The starting design was an antibody Fv against a plasmid stabilization system protein from Acinetobacter.

Target sequence: MKVIFTKQAENDLEQIADFIALDNPIRALSFIKELEQKSLAIADMPKAFPIVSELPELNIRRRVYQNYSIFFCIEVEGIFIVRILNSTMNYTALFES

Starting design: VH: EVQLVESGGGLVQPGGSLRLSCAASGFTFKFYDMHWVRQAPGKGLEWVASINVFYGDTSYADSVKGRFTISADTSKNTAYLQMNSLRAEDTAVYYCAREENEYYVGGRNELFDYWGQGTLVTVSS VL: DIQMTQSPSSLSASVGDRVTITCRASQSISSKLAWYQQKPGKAPKLLIYSASSLQSGVPSRFSGSRSGTDFTLTISSLQPEDFATYYCQQYKSLPLTFGQGTKVEIK

Modelled complex:
């Protein structure tokens, strides 16, 4: 099953890298690779990750890795990575449109 | 199979308005950027507008900014182009096109893997 | 805005000929260039992306190359179905811009 990053998820990765690189540029690069790897690995068992209960109608699932949440949807084309956000962020407003 | 079907073209007077529709099928519409590209009779291609369907961000060519509005309705899998204050130079075949959304190292390609067959807009008195 | 200058504006060639179409960008666009084929009365069809990568389902007689800001589309052995107009498109930055087109006529 194919994993597809949305434009906003790519921008999220860039922002995370920029934030970490302020203090530790080497870790910024390695951590982004870890997030990409965790995102790609969702395809192994995508339904093992819970649907976000606050937004059940959107059918968005969440994988937690360290302080970050990887939000994704399962679709016919593959798995869409929708956002990658700090887990403490109030993310429900970002998905309500 | 991916399909894009434009409709809503026709003859309109200068200063008039027209709304084009692009009905999409065969893919998960909300996750793709949609574009309008136009071609004046006997002329080349001109990019007009784009929308990120999921997040709602839009962009416009300078030639149409302030007069045209691109929008999308995910419940109908349809993109729209509202064209106001039409001018003779807006006469063209209007294509809707789907932007490829494949991630690769170095970013996205803003190029069009699927196009509709187009709808003709004629602006004349 | 990035201008794309395409040449020639038209050409005539025989079946089996090697055809070369050139596109020049007004500034660096890296390899962010696509080639499209458009037949009369039809929508454009993507042939080449990233300057030299062949789109799925496109015959191998089509190829693309880059030298600096100069880009080339080559048809190694022209076929009757290759009668069309060809456009380059840059996607380095908005606004997305196209070359003026090259009409290929089969003798």
């Amino acid at each position: 099953m194919k994993v597809i990053f949305t434009k906003q998820a790519e921008n999220d990765l860039e922002q995370i890298a920029d934030f970490i690189a302020l203090d530790n540029p080497i870790r910024a690069l390695s951590f982004i690779k870890e997030l990409e790897q965790k995102s790609l690995a969702i395809a192994d068992m995508p339904k093992a990750f819970p649907i976000v209960s606050e937004l059940p109608e959107l059918n968005i699932r969440r994988r937690v890795y360290q302080n970050y949440s990887i939000f994704f949807c399962i679709e016919v084309e593959g798995i869409f990575i929708v956002r990658i956000l700090n887990s403490t962020m109030n993310y429900t407003a970002l998905f309500e449109s | 199979e991916v399909q894009l079907v434009e409709s809503g073209g026709g003859l309109v007077q200068p200063g008039g308005s027209l709304r084009l529709s692009c009905a999409a099928s065969g893919f998960t519409f909300k996750f793709y950027d949609m574009h309008w590209v136009r071609q004046a009779p006997g002329k080349g291609l001109e990019w007009v507008a784009s929308i990120n369907v999921f997040y709602g961000d839009t962009s416009y060519a300078d030639s149409v900014k302030g007069r045209f509005t691109i929008s999308a309705d995910t419940s109908k899998n349809t993109a729209y182009l509202q064209m106001n204050s039409l001018r003779a130079e807006d006469t063209a075949v209007y294509y809707c096109a789907r932007e490829e959304n494949e991630y690769y190292v170095g970013g996205r390609n803003e190029l069009f893997d699927y196009w509709g067959q187009g709808t003709l807009v004629t602006v004349s008195s | 805005d990035i201008q794309m200058t395409q040449s020639p504006s038209s050409l005539s060639a025989s079946v089996g000929d090697r055809v070369t179409i050139t596109c020049r960008a007004s500034q660096s666009i890296s390899s962010k260039l696509a080639w499209y084929q458009q037949k009369p009365g039809k929508a454009p069809k993507l042939l080449i992306y990233s300057a030299s990568s062949l789109q799925s389902g496109v015959p191998s007689r089509f190829s693309g190359s880059r030298s600096g800001t100069d880009f080339t589309l080559t048809i190694s052995s022209l076929q009757p179905e290759d009668f069309a107009t060809y456009y380059c498109q840059q996607y380095k930055s908005l606004p997305l811009t196209f070359g003026q087109g090259t009409k290929v006529e089969i003798k």

Residues are numbered sequentially along each chain. All structures were modelled, and every gain, loss or tie in binding was computed rather than measured.

The Fv sat on the target through its heavy chain. Heavy F31 lay against target strand residues C73, E75, F80 and V82, with heavy T28 beside E75 and E77. Heavy F54 and Y55 covered target V82, F95, Q8 and R83. CDR-H3 reached target K2, F5, E10 and E36, while heavy D33, E99 and E110 formed salt bridges with target K7. This design was the first reference, the best so far, on which trials were built and judged.

## Trial 1: heavy N52Q

Heavy N52, in CDR-H2, only grazed target K7. The predicted verdict on N52Q was neutral, and the reference stayed. Glutamine also just brushed K7, and although heavy Y55 gained packing and a hydrogen bond with target T6, no net benefit followed.

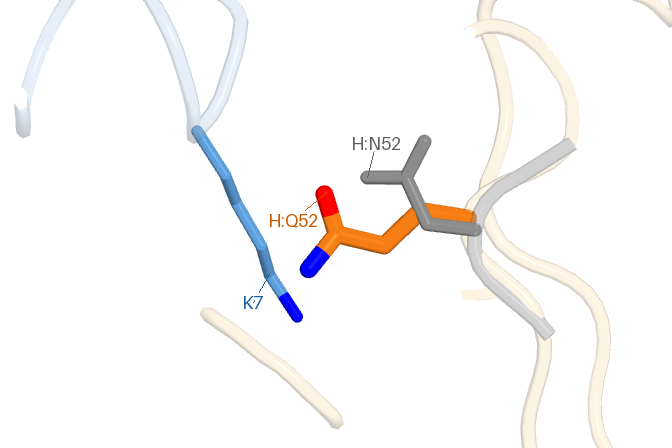
Heavy N52Q near target K7, with the old side chain gray, the new one orange and target residues blue. Only one of the repeated predictions is pictured each time, with dashes for its possible hydrogen bonds; only those that persist from model to model count as bonds in the text.

## Trial 2: heavy T28D

Heavy T28, in CDR-H1, packed on target E75 and hydrogen-bonded to E77 through side chain and backbone. Predicted binding was greatly diminished by T28D. No reliable pose emerged, plausibly because the new carboxylate was repelled by those glutamates.

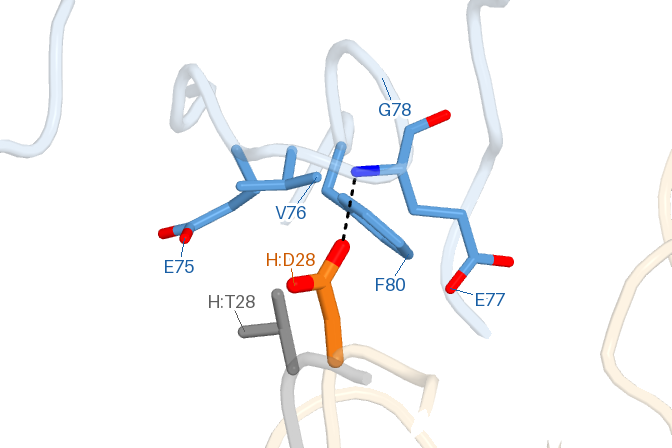
Heavy T28D with target E75, E77 and F80.

## Trial 3: heavy E102S/E110S

These CDR-H3 glutamates formed salt bridges, heavy E102 with target K2 and heavy E110 with target K7. With E102S/E110S, the target was predicted to be held more tightly, and this became the reference.

Heavy S102 made a backbone-to-backbone hydrogen bond with target F5, while heavy S110 had no stable contact. Heavy T28 and Y32 gained packing on target F80, and heavy F31 on T6, though heavy D33, Y55 and Y103 each lost some contact. Smaller, neutral residues may have let the loop settle against the strand, but neither substitution was tested alone.

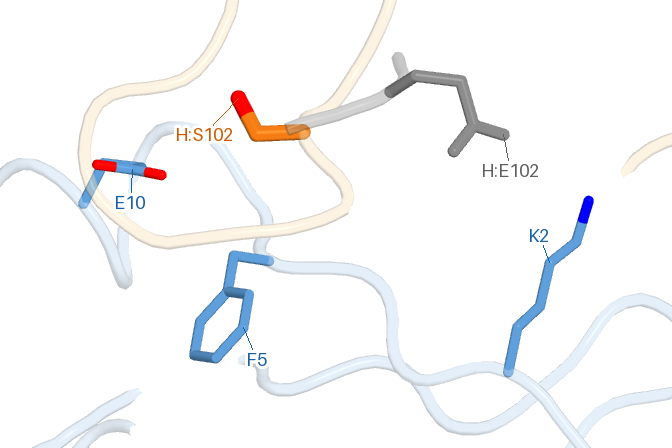
Heavy E102S with target K2, F5 and E10.

## Trial 4: heavy T28E

Heavy T28 now packed on target F80 as well as E75, and still hydrogen-bonded to E77. I'd call T28E a heavy loss in predicted binding. Again there was no dependable pose, suggesting that extra length did not help an acid in this acidic patch.

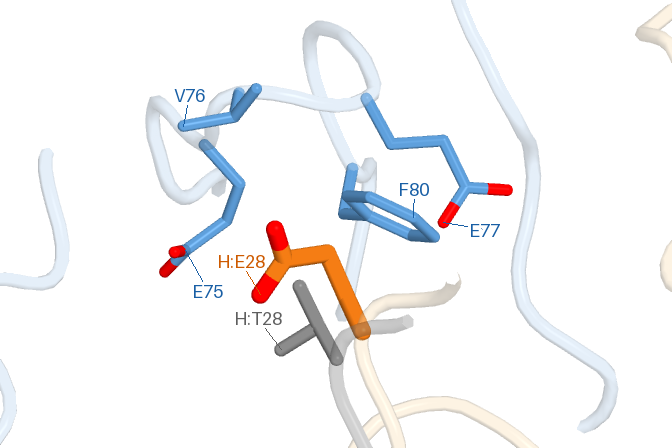
Heavy T28E with target E75, E77 and F80.

## Trial 5: heavy Y103E

In the reference, heavy Y103 of CDR-H3 rested on target K2 and I4. Y103E versus the reference gave the predicted advantage to the variant, which was carried forward. Glutamate gave up I4 but kept the packing on K2 and added a salt bridge to it. Pairing with that lysine was probably worth more than the ring's contact.

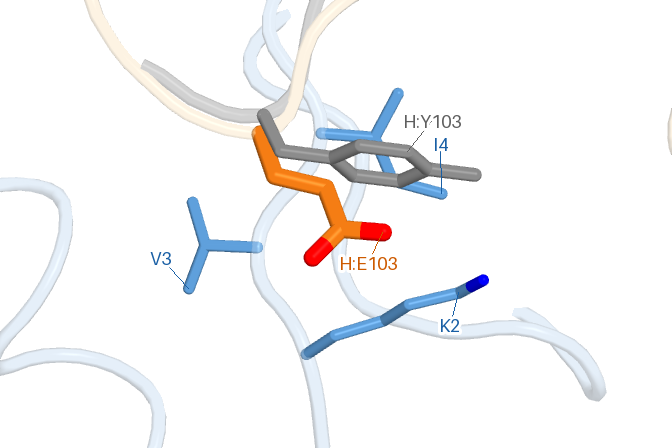
Heavy Y103E with target K2, V3 and I4.

## Trial 6: heavy N52D

Heavy N52 had no lasting contact with the target. Relative to the reference, N52D weakened the predicted interaction. Aspartate found no partner either, despite nearby target K7, so the contacts did not explain the loss.

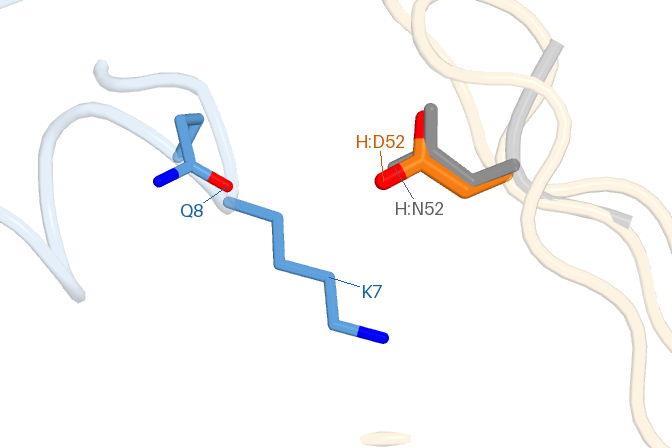
Heavy N52D near target K7 and Q8.

## Trial 7: heavy N52Q/light K32Y

Neither heavy N52 nor light K32, in CDR-L1, engaged the target consistently. The computed verdict on the pair was a loss. Heavy Q52 skimmed target K7 and Q8, and light Y32 stayed out of steady contact. The earlier tie for N52Q cast suspicion on K32Y, but that was on a different reference, and the contacts offered no explanation.

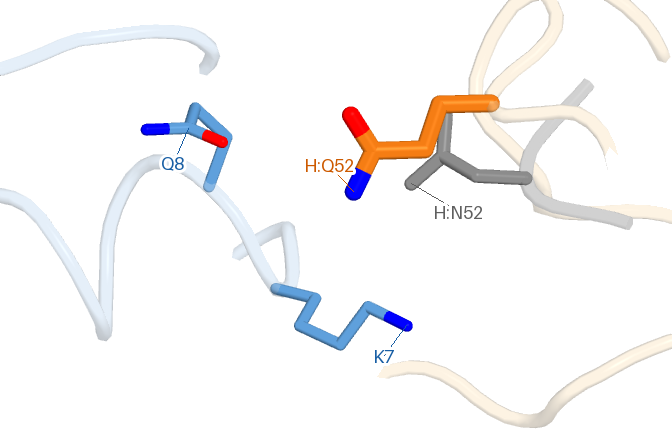
Heavy N52Q near target K7 and Q8.

## Trial 8: heavy V105M

Heavy V105, in CDR-H3, packed on target F5, L13 and E36, and its backbone hydrogen-bonded to E36. V105M reduced predicted binding. Methionine kept the packing on L13 and E36 but lost F5 and the hydrogen bond. Compact, branched valine probably fitted this niche while letting the backbone approach.

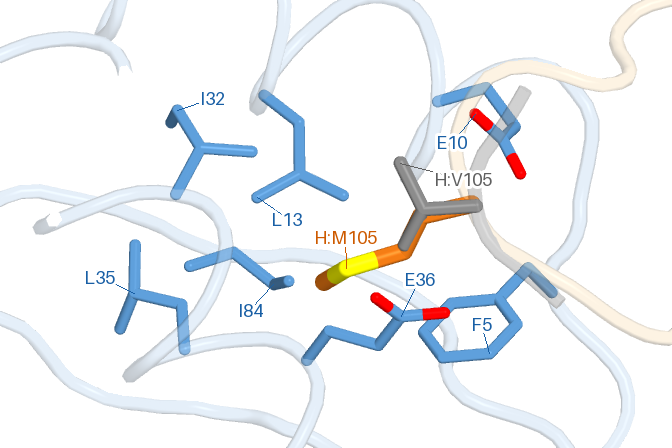
Heavy V105M with target F5, L13, I32 and E36.

## Trial 9: heavy F27N/Y32M/S102R

Heavy F27 brushed target E77, heavy Y32 packed on F80, and heavy S102 shared a backbone hydrogen bond with F5. With all three replaced, the target was expected to be held far more weakly. The complex had no reliable pose. Removing CDR-H1 aromatics or crowding the strand with arginine could have been responsible.

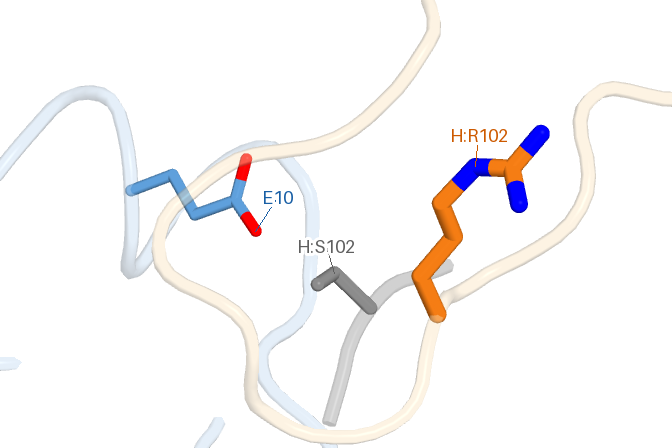
Heavy S102R near target E10.

## Trial 10: heavy F31Y/Y32F

Heavy F31 packed on target T6, C73, E75, F80 and V82, and heavy Y32 on F80. I'd call F31Y/Y32F a large predicted loss. No convincing pose remained, although the change only moved a hydroxyl between neighboring rings. The pair could not show whether adding or removing it mattered more.

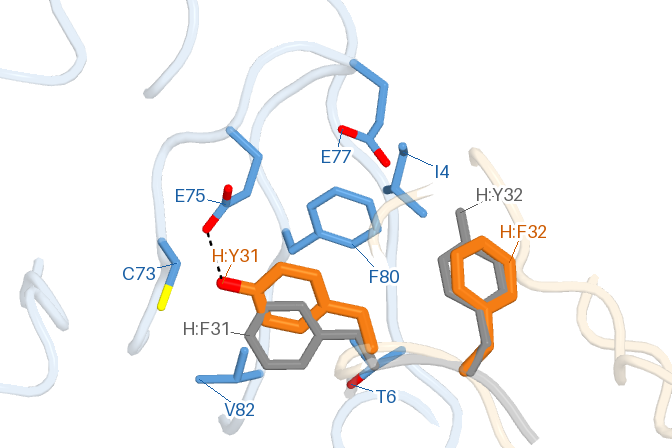
Heavy F31Y/Y32F with target T6, C73, E75, F80 and V82.

## Trial 11: heavy Y55V/S102G

Heavy Y55 packed on target Q8 and hydrogen-bonded to R83, while heavy S102 bonded to the F5 backbone. Against this variant, the reference had the predicted advantage. Valine kept Q8 but lost R83, and glycine preserved the F5 bond. Heavy F54 gained packing on target V82, but heavy G106 lost its backbone bond to E10. Shorter reach or a looser CDR-H3 may have cost binding.

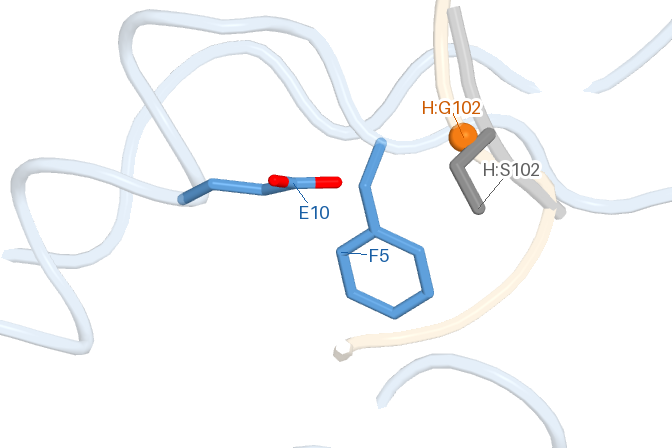
Heavy S102G with target F5 and E10.

## Trial 12: heavy N52G/F54Y/Y104S

Heavy N52 had no stable contact, heavy F54 packed on target F95, and heavy Y104 lightly touched F5, E10 and E36. Relative to the reference, the triple substitution made the modelled interaction weaker. The new residues made essentially the same contacts, leaving the cause unclear.

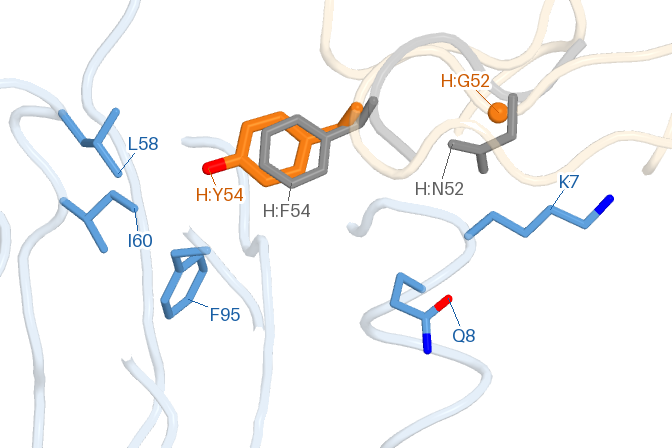
Heavy F54Y/N52G with target K7, Q8, I60 and F95.

## Trial 13: heavy F31Y

Heavy F31 occupied the largely nonpolar patch around target C73, F80 and V82, also touching T6 and E75. The predicted verdict on F31Y alone was a large loss. Tyrosine gained a hydrogen bond to E75 but lost T6, and heavy T28 lost its packing on F80. The hydroxyl probably disturbed a close fit, which could also account for trial 10.

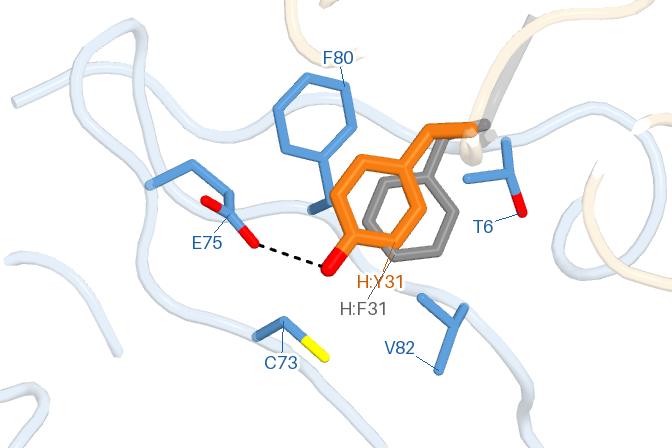
Heavy F31Y with target T6, C73, E75, F80 and V82.

## Trial 14: heavy F27I/T28R/G107L

Heavy F27 grazed target E77 and heavy G107 grazed E10, while heavy T28 engaged E75, E77 and F80. Predicted binding fell sharply with these substitutions. Heavy I27 and L107 remained marginal. Arginine formed a salt bridge with E75 and kept the backbone bond to E77, but lost threonine's packing and side-chain hydrogen bond. Heavy V105 also lost its bond to target E36. Charge pairing apparently could not offset these losses, though no substitution was isolated.

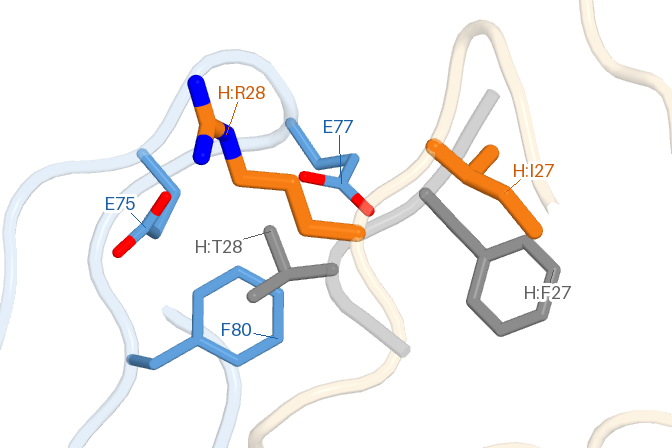
Heavy T28R/F27I with target E75, E77 and F80.

## Trial 15: heavy F31R/R108A

Heavy F31 sat on the patch around target F80 and V82, and heavy R108 packed on K7. With F31R/R108A, the expected hold on the target was far weaker. The pose shifted, heavy A108 had no lasting contact, and heavy T28 lost target F80. Heavy R31 still packed on C73, F80 and V82 and formed a salt bridge with E75. Charge probably suited this patch poorly, although R108A may have contributed.

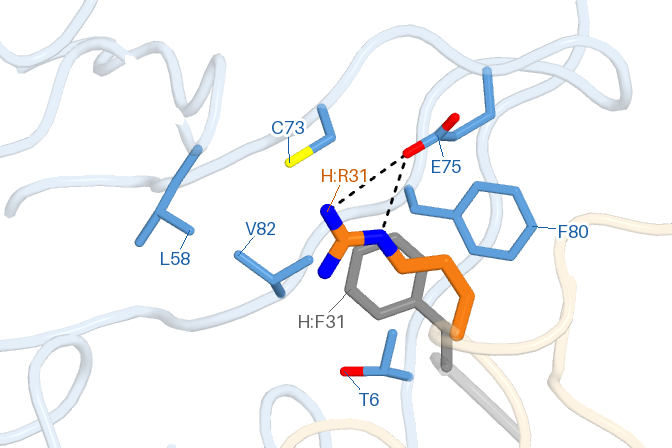
Heavy F31R with target C73, E75, F80 and V82.

## Trial 16: heavy D33T/N52Q/Y55M

Heavy D33 formed a salt bridge with target K7, heavy N52 had no steady partner, and heavy Y55 touched Q8 and hydrogen-bonded to R83. I'd call the combination a winner in predicted binding, and it became the reference.

Heavy T33 packed on target K7, heavy Q52 packed on and hydrogen-bonded to Q8, and heavy M55 reached Q8, L94 and F95. Heavy K30 gained a salt bridge with target E75 and heavy Y32 engaged E77, while heavy R108 left K7. Flexible methionine plausibly suited the nonpolar helix residues, but the credit belonged to the set.

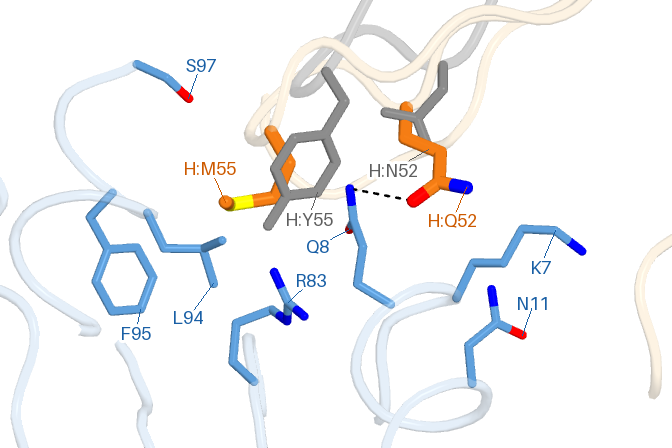
Heavy Y55M/N52Q with target K7, Q8, R83, L94 and F95.

## The final design and what the predictions favored

The best design carried heavy D33T/N52Q/Y55M/E102S/Y103E/E110S. It was predicted to bind far better than the start, with a confidently modelled interface.

Final design: VH: EVQLVESGGGLVQPGGSLRLSCAASGFTFKFYTMHWVRQAPGKGLEWVASIQVFMGDTSYADSVKGRFTISADTSKNTAYLQMNSLRAEDTAVYYCAREENSEYVGGRNSLFDYWGQGTLVTVSS VL: DIQMTQSPSSLSASVGDRVTITCRASQSISSKLAWYQQKPGKAPKLLIYSASSLQSGVPSRFSGSRSGTDFTLTISSLQPEDFATYYCQQYKSLPLTFGQGTKVEIK

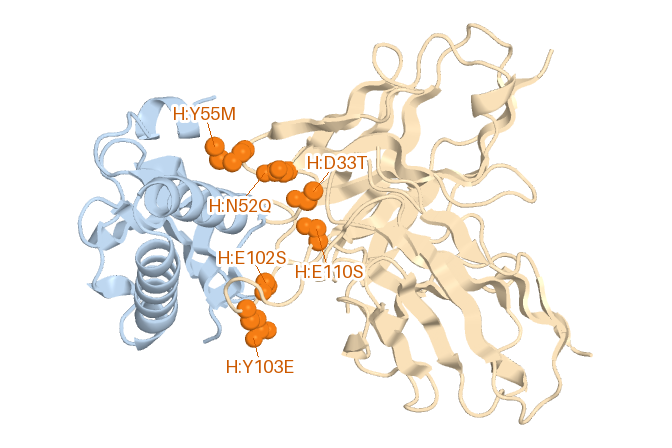
The final complex, with the target pale blue, the binder pale orange and side chains changed from the start as orange spheres.

The predictions favored phenylalanine at heavy 31, against target C73, F80 and V82, and small, neutral threonine at heavy 28, beside target E75 and E77. In CDR-H3 they favored glutamate at heavy 103 for target K2, serine at heavy 102 with its backbone bonded to target F5, and compact valine at heavy 105 against target F5, L13 and E36.

In the best model, target K7 kept a salt bridge with heavy E99, flanked by neutral heavy T33 and S110. Target Q8 took an amide at heavy 52, and the surface around target L94 and F95 took nonpolar heavy F54 and M55. These last choices, where changed, were supported only in combination.

The predictions argued against acids at heavy 28 or 52, a hydroxyl on the ring at heavy 31, and methionine at heavy 105. Variants with arginine at heavy 28 or 31 also fared badly, so a new polar bond to target E75 was no reason to disturb the close packing there.